The target is the iron transporter FeoA from Nostocales.

Target sequence: MFEPFSVSGCSLSLLQPGEQGIIAFYQTQDQKILDQIHSAGIKIGTCITLEQRLPVLQIKVAGESLSLSQKVAQTIYVRIVDN

Starting minibinder sequence: HYGLTEEELEEIIRGIAESFVADPQKLEELKEEVKNDPVLRDYYENFKFILKKYKDAEDEDYREEALKSMVRLAANSEEFFLIIKRIANQ

Backbone model:
Amino acid sequence: MFEPFSVSGCSLSLLQPGEQGIIAFYQTQDQKILDQIHSAGIKIGTCITLEQRLPVLQIKVAGESLSLSQKVAQTIYVRIVDN
Amino acid sequence: HYGLTEEELEEIIRGIAESFVADPQKLEELKEEVKNDPVLRDYYENFKFILKKYKDAEDEDYREEALKSMVRLAANSEEFFLIIKRIANQ
């Protein structure tokens, strides 16, 4: 008997420069935040790399840099890829 | 969540995190216990990652974010939560 899929991950806001993760889920029900995430081209299964935390959190997605507020980054959960 | 308020779960997870930080053997025990269950092993890898961020945090806000991530991890798997709680209390 197989159990349903359990979703693990950690907040994107915990990554340090150079660390990578694969977007696993969003920990929010706020549609405004979800809309921001989707309009930025961020989706489940996307591999991202943390570029910097200050002065603004920046990630690299598909060769493009993207800035995120801390509030938005805290809602995005990633599975850790091998460093 | 498991009959607990968010605040009650957070307090328990803080205690667990401190216990694992104080005794590195507990993380090795956890690794062994879950090594043959791919789902639980995935939880272990993310727990290990978050625990290191919690332990090494130089900024209280960062430490609290690590704790919140650990709470989310535990909230997503009752089986994993019960395992880390048991090991923490040994």

All structures and binding outcomes described here come from computational prediction, not from measurement.

The first mutant, Ala66Arg in the binder's helix 4, is predicted to bind far worse than the starting design. Ala66 rests against the target's Leu14, whereas the mutant cannot be placed on the target with any confidence. A long, charged side chain probably does not fit where a methyl group sits.

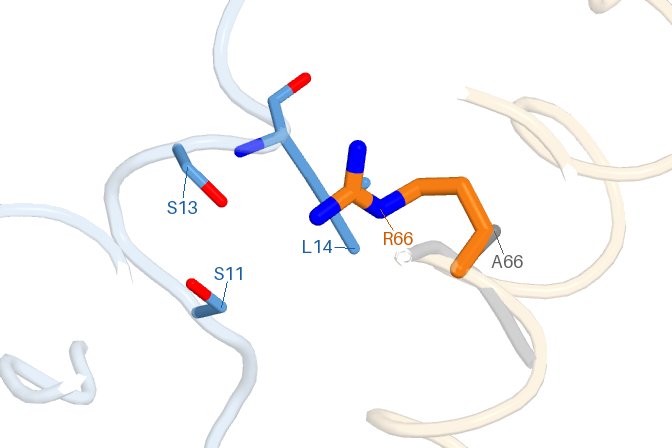
Ala66Arg overlaid on the starting design's pose, with the old side chain in gray, the new one in orange and target residues Ser11, Ser13 and Leu14 in blue. The close-ups each come from a single predicted structure, whose polar contacts are dashed; only those that persist from model to model count as bonds in the text.

Tyr62Leu, one turn earlier in the same helix, is predicted to weaken binding greatly. Tyr62 lies against the target's Leu14 and Arg53 and hydrogen-bonds to Gln16 and the Leu14 backbone. With leucine, no reliable bound arrangement emerges. Leucine has neither the ring nor the hydroxyl, so the cause may be lost packing, lost hydrogen bonding or both.

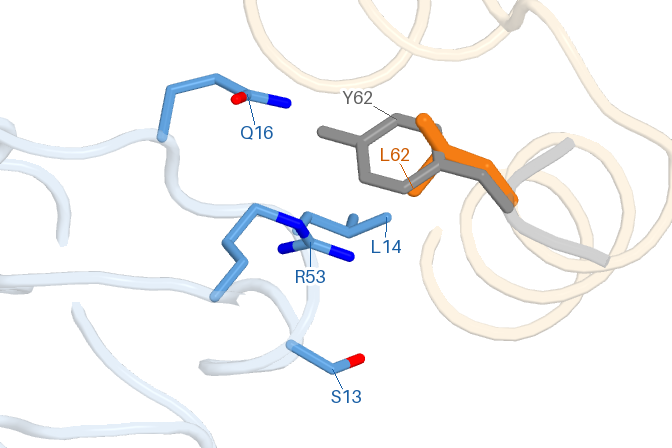
Tyr62Leu, with target residues Ser13, Leu14, Gln16 and Arg53.

Arg72Val, also in helix 4, is predicted to bind better than the starting design. Arginine touches the target's Gln27 and Tyr77; valine keeps these contacts and also meets Phe25. A compact, branched side chain seems to fit this largely aromatic patch better than a long, flexible one. This mutant becomes the best design so far, and the next ones are built on it.

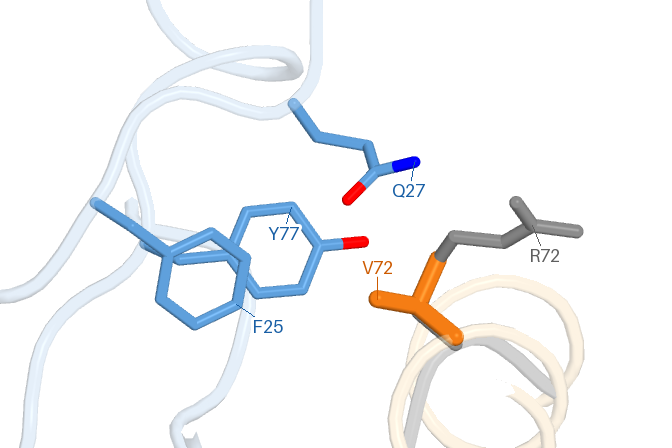
Arg72Val, with target residues Phe25, Gln27 and Tyr77.

With Asp42Tyr in the binder's helix 3, predicted binding is reduced. Aspartate forms a salt bridge with the target's Arg79 and a hydrogen bond with Ser8. Tyrosine leans on both and bonds to the Ser8 backbone, but cannot pair charges. Nearby, binder Val39 gains contact with target Pro4, while binder Tyr43 lets go of target Ser6 and Val7. The new packing apparently does not repay these losses, and Asp42 stays.

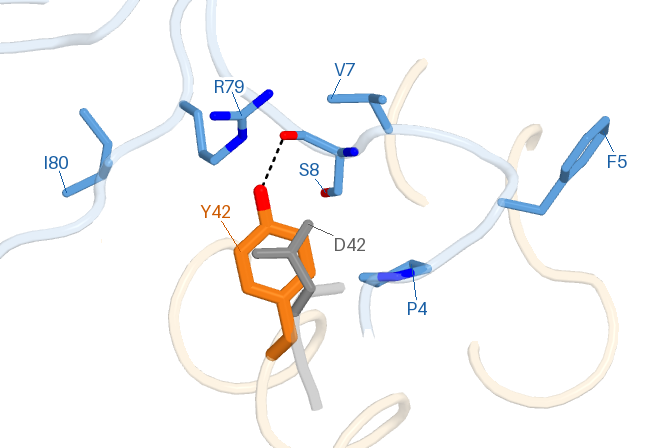
Asp42Tyr, with target residues including Pro4, Val7, Ser8 and Arg79.

The Ile50Met substitution, further along helix 3, is predicted to be damaging. Either side chain touches the target's Cys10, but in the mutant binder Tyr43 no longer packs against target Val7. The contacts at position 50 itself do not explain the result. Isoleucine is retained.

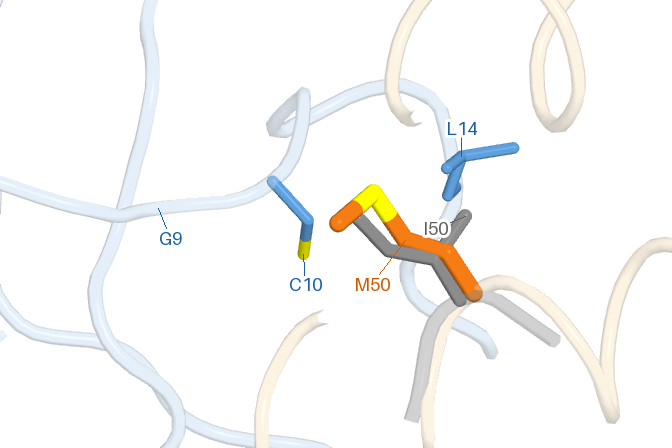
Ile50Met, with target residues Gly9, Cys10 and Leu14.

Tyr43Phe removes a hydroxyl from helix 3 and is predicted to strengthen binding. Both rings sit against the target loop at Ser6, Val7 and Ser8, and phenylalanine gives up tyrosine's hydrogen bond to the Val7 backbone. No new contact accounts for the gain. One possibility is that the bond is worth less than the cost of stripping water from the hydroxyl. Phe43 joins Val72 in the best design so far.

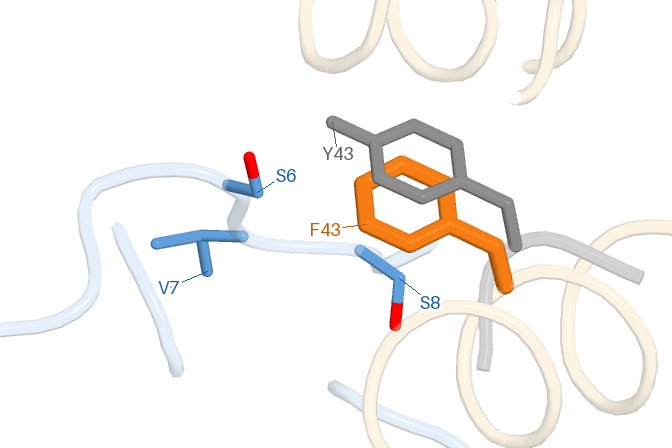
Tyr43Phe, with target residues Ser6, Val7 and Ser8.

Glu60Lys reverses a charge on helix 4 and leaves predicted binding essentially unchanged. Neither side chain makes lasting contact with the target, which probably explains why the charge matters little. The substitution is not carried forward.

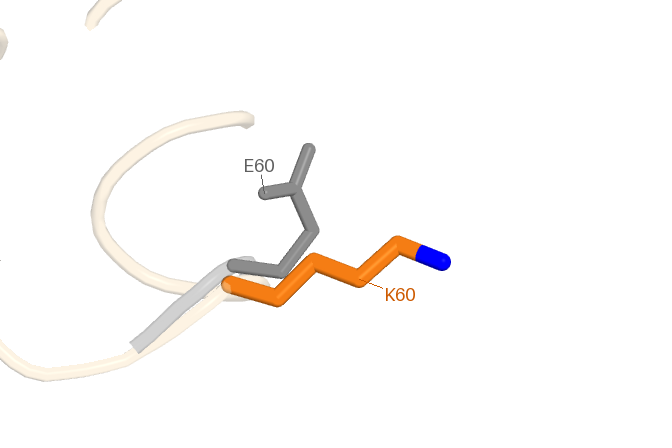
Glu60Lys, with no target residue near enough to be drawn.

The Val72Phe mutant is predicted to bind far worse than the best design so far. Phenylalanine meets the same target residues as valine: Phe25, Gln27 and Tyr77. Over on helix 3, however, binder Phe43 loses its packing against target Val7, and binder Asn46 loses its hydrogen bond to the backbone of target Ile80. This suggests that the bulky ring fits only by shifting the rest of the binder. Val72 remains.

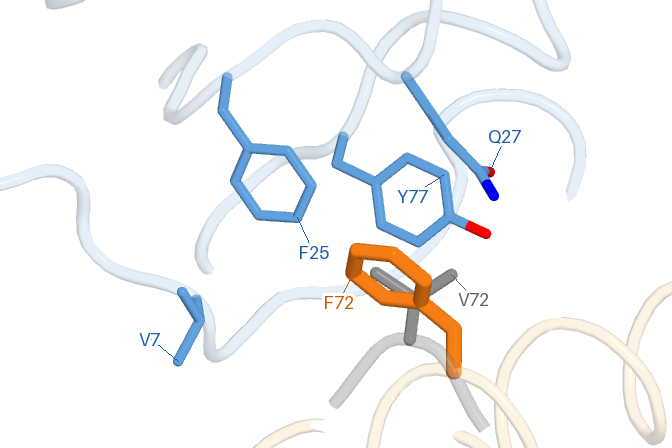
Val72Phe, with target residues Val7, Phe25, Gln27 and Tyr77.

Glu45Lys, a charge reversal on helix 3, is predicted to be tolerated, with no clear gain. Glutamate and lysine each only graze the target's Ile80, and neither charged side chain seems to offer much to that nonpolar neighbor. The lysine is not kept.

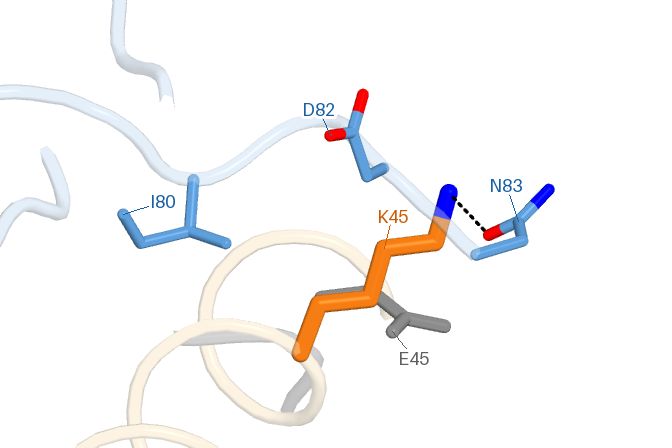
Glu45Lys, with target residues Ile80, Asp82 and Asn83.

At the same position, Glu45Ile is predicted to be advantageous. Where glutamate hardly reaches the target's Ile80, isoleucine settles against it, although binder Ser69 loses its packing against target Cys10. Since lysine makes little difference here, the gain probably comes from hydrophobic contact and not from removing the negative charge. Ile45 is carried forward with Phe43 and Val72.

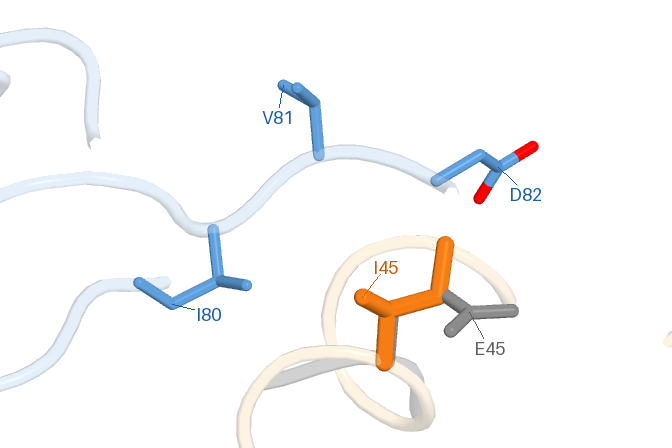
Glu45Ile, with target residues Ile80, Val81 and Asp82.

Phe49Arg, one turn further along helix 3, sharply reduces predicted binding. The phenyl ring nestles among the target's Cys10, Leu15, Glu19 and Ile80. Of these, arginine keeps only Ile80, adding a hydrogen bond to its backbone and a salt bridge with target Asp82. The binder's Asn46 and Lys53 pick up contacts, but its Asp42, Phe43 and Ile45 lose packing against target Arg79, Ser6 and Ile80, respectively. New polar links appear to be a poor exchange for covering this mostly hydrophobic patch.

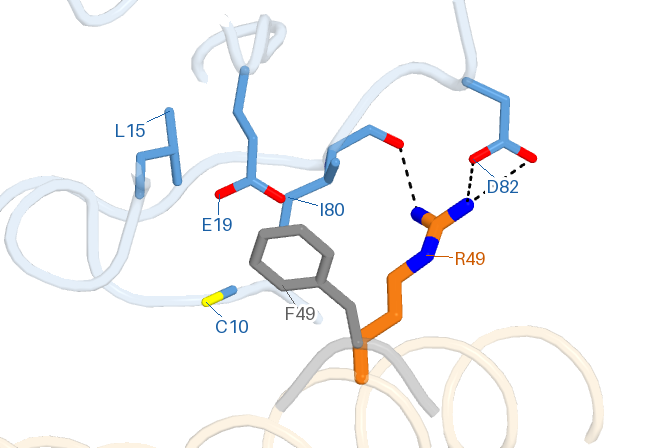
Phe49Arg, with target residues Cys10, Leu15, Glu19, Ile80 and Asp82.

Phe49Asn puts a small polar residue in the same place and is predicted to bind much worse than the best design so far. Asparagine touches only Ile80 on the target. Binder Lys53 gains contact with target Leu14, but binder Ile45 parts from target Ile80, and binder Asn46 loses its packing against target Arg79 and its bond to the Ile80 backbone. As with arginine, removing the ring seems to unsettle its neighbors too. Phe49 is retained.

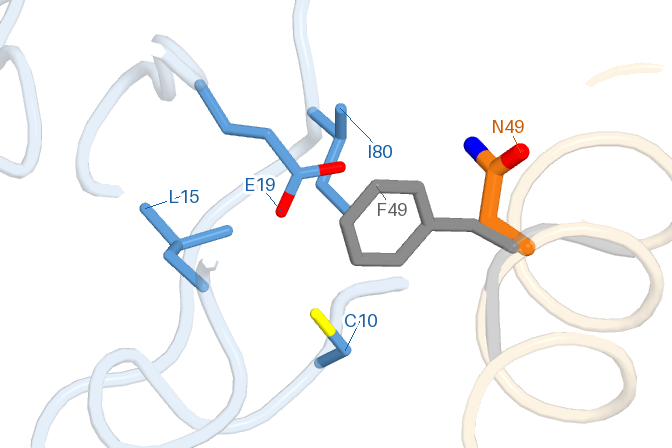
Phe49Asn, with target residues Cys10, Leu15, Glu19 and Ile80.

Asn46Pro, within helix 3, is predicted to weaken binding. Asparagine fits against the target's Ser8, Arg79 and Ile80 and hydrogen-bonds to Ser8 and the Ile80 backbone, linking segments from opposite ends of the target chain. Proline touches only target Gly9. Binder Asp42 also loses its salt bridge with target Arg79, and its bond to Ser8 becomes a backbone one. Added packing by the binder's Ile50 and Asn76 evidently falls short of replacing this network, and proline may also strain the helix.

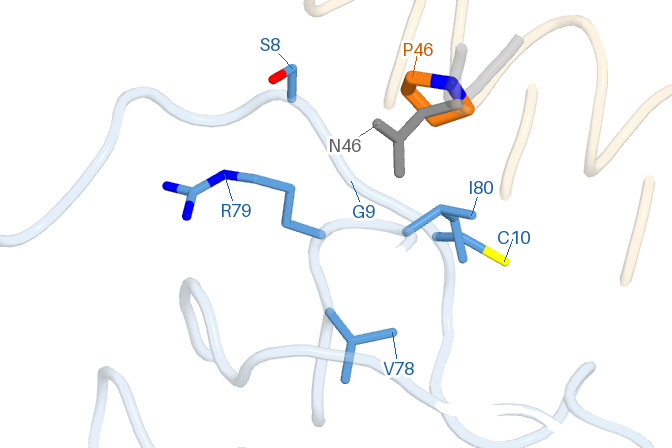
Asn46Pro, with target residues including Ser8, Gly9, Arg79 and Ile80.

For Asn46Phe, predicted binding is greatly reduced relative to the best design so far. The ring contacts the target's Ser8, Gly9, Arg79 and Ile80 but cannot make asparagine's hydrogen bonds. Binder Lys53 gains contact with target Leu14, while binder Asp42 and Ile45 lose packing against target Arg79 and Ile80, respectively. The site appears to need a small polar side chain, and a large one may crowd its neighbors. Asn46 stays.

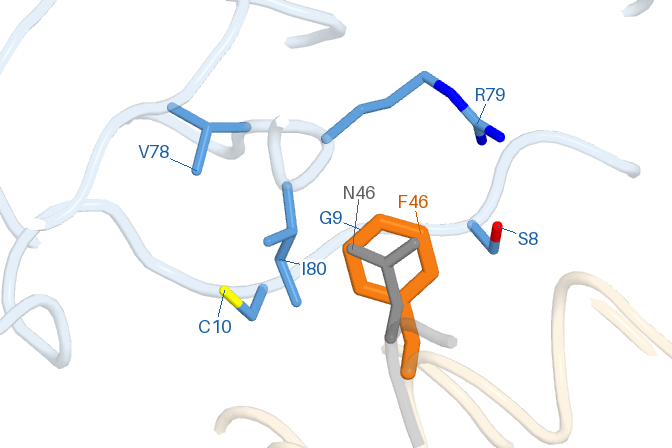
Asn46Phe, with target residues including Ser8, Gly9, Arg79 and Ile80.

Val72Thr, back on helix 4, is predicted to bind about as well as the best design so far. Threonine holds on to the target's Phe25 and Tyr77, though not Gln27. It has nearly valine's shape but carries a hydroxyl, so size and branching seem to matter more here than strict hydrophobicity. Valine is kept.

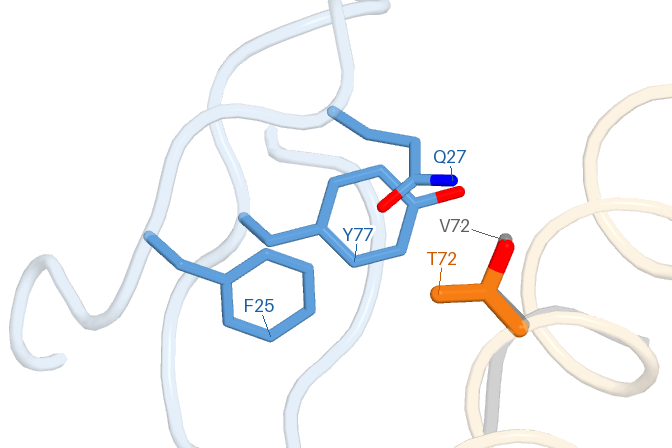
Val72Thr, with target residues Phe25, Gln27 and Tyr77.

Phe49Tyr adds a hydroxyl on helix 3, and predicted binding is about unchanged. Tyrosine preserves the ring's contacts with target Cys10, Leu15, Glu19 and Ile80 and adds a hydrogen bond to Glu19. The binder's Ile50 and Ser69 also gain packing against target Leu14 and Cys10, respectively. These additions bring no clear benefit, which suggests that the ring does most of the work. The substitution is not adopted.

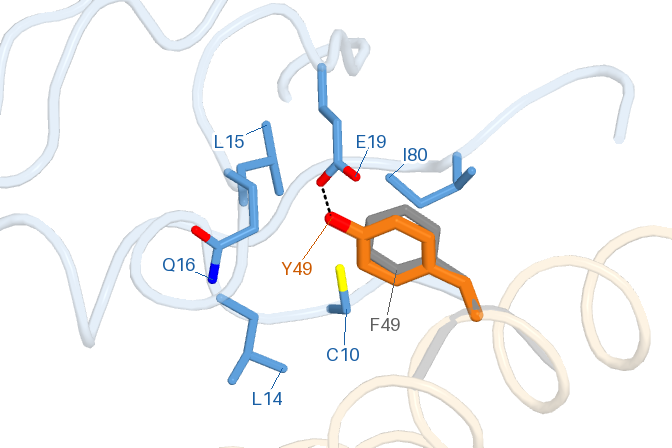
Phe49Tyr, with target residues including Cys10, Leu15, Glu19 and Ile80.

The best design overall combines Tyr43Phe, Glu45Ile and Arg72Val. It is predicted to bind far better than the starting design, and its interface is modelled with confidence.

Final sequence: HYGLTEEELEEIIRGIAESFVADPQKLEELKEEVKNDPVLRDFYINFKFILKKYKDAEDEDYREEALKSMVVLAANSEEFFLIIKRIANQ

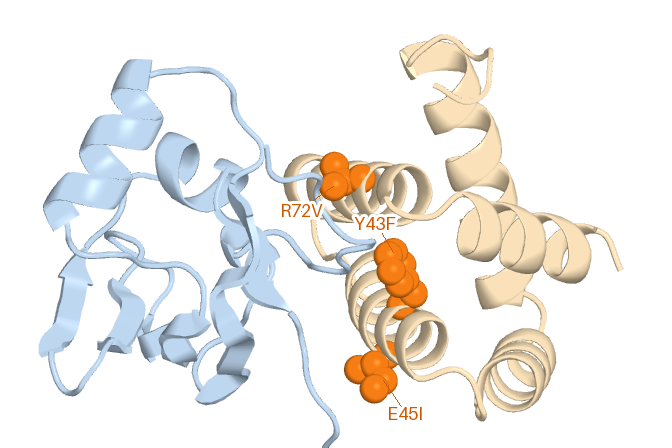
The whole final complex, with the target in pale blue, the binder in pale orange and the side chains that differ from the start as orange spheres.

Against FeoA, the predictions favor an interface carried by binder helices 3 and 4. On helix 3, they favor an aromatic ring at position 49, phenylalanine or tyrosine, over target Cys10, Leu15 and Ile80. Phenylalanine suits position 43 against the target's Ser6 to Ser8 loop, and isoleucine suits positions 45 and 50, against target Ile80 and Cys10. Among these nonpolar residues, binder Asp42 and Asn46 are best left in place, the first to pair with target Arg79 and the second to bond to target Ser8 and the Ile80 backbone. On helix 4, the predictions favor tyrosine at 62 and a small residue such as alanine at 66, both beside target Leu14, and a compact valine or threonine at 72 against target Phe25 and Tyr77.

The predictions argue against bulk at binder positions 46, 66 and 72, proline at 46, methionine at 50, trading the charge at 42 for a ring, and giving up the rings at 49 and 62. Charge reversals at 45 and 60 make little predicted difference, and an added hydrogen bond or salt bridge is not enough by itself to improve predicted binding.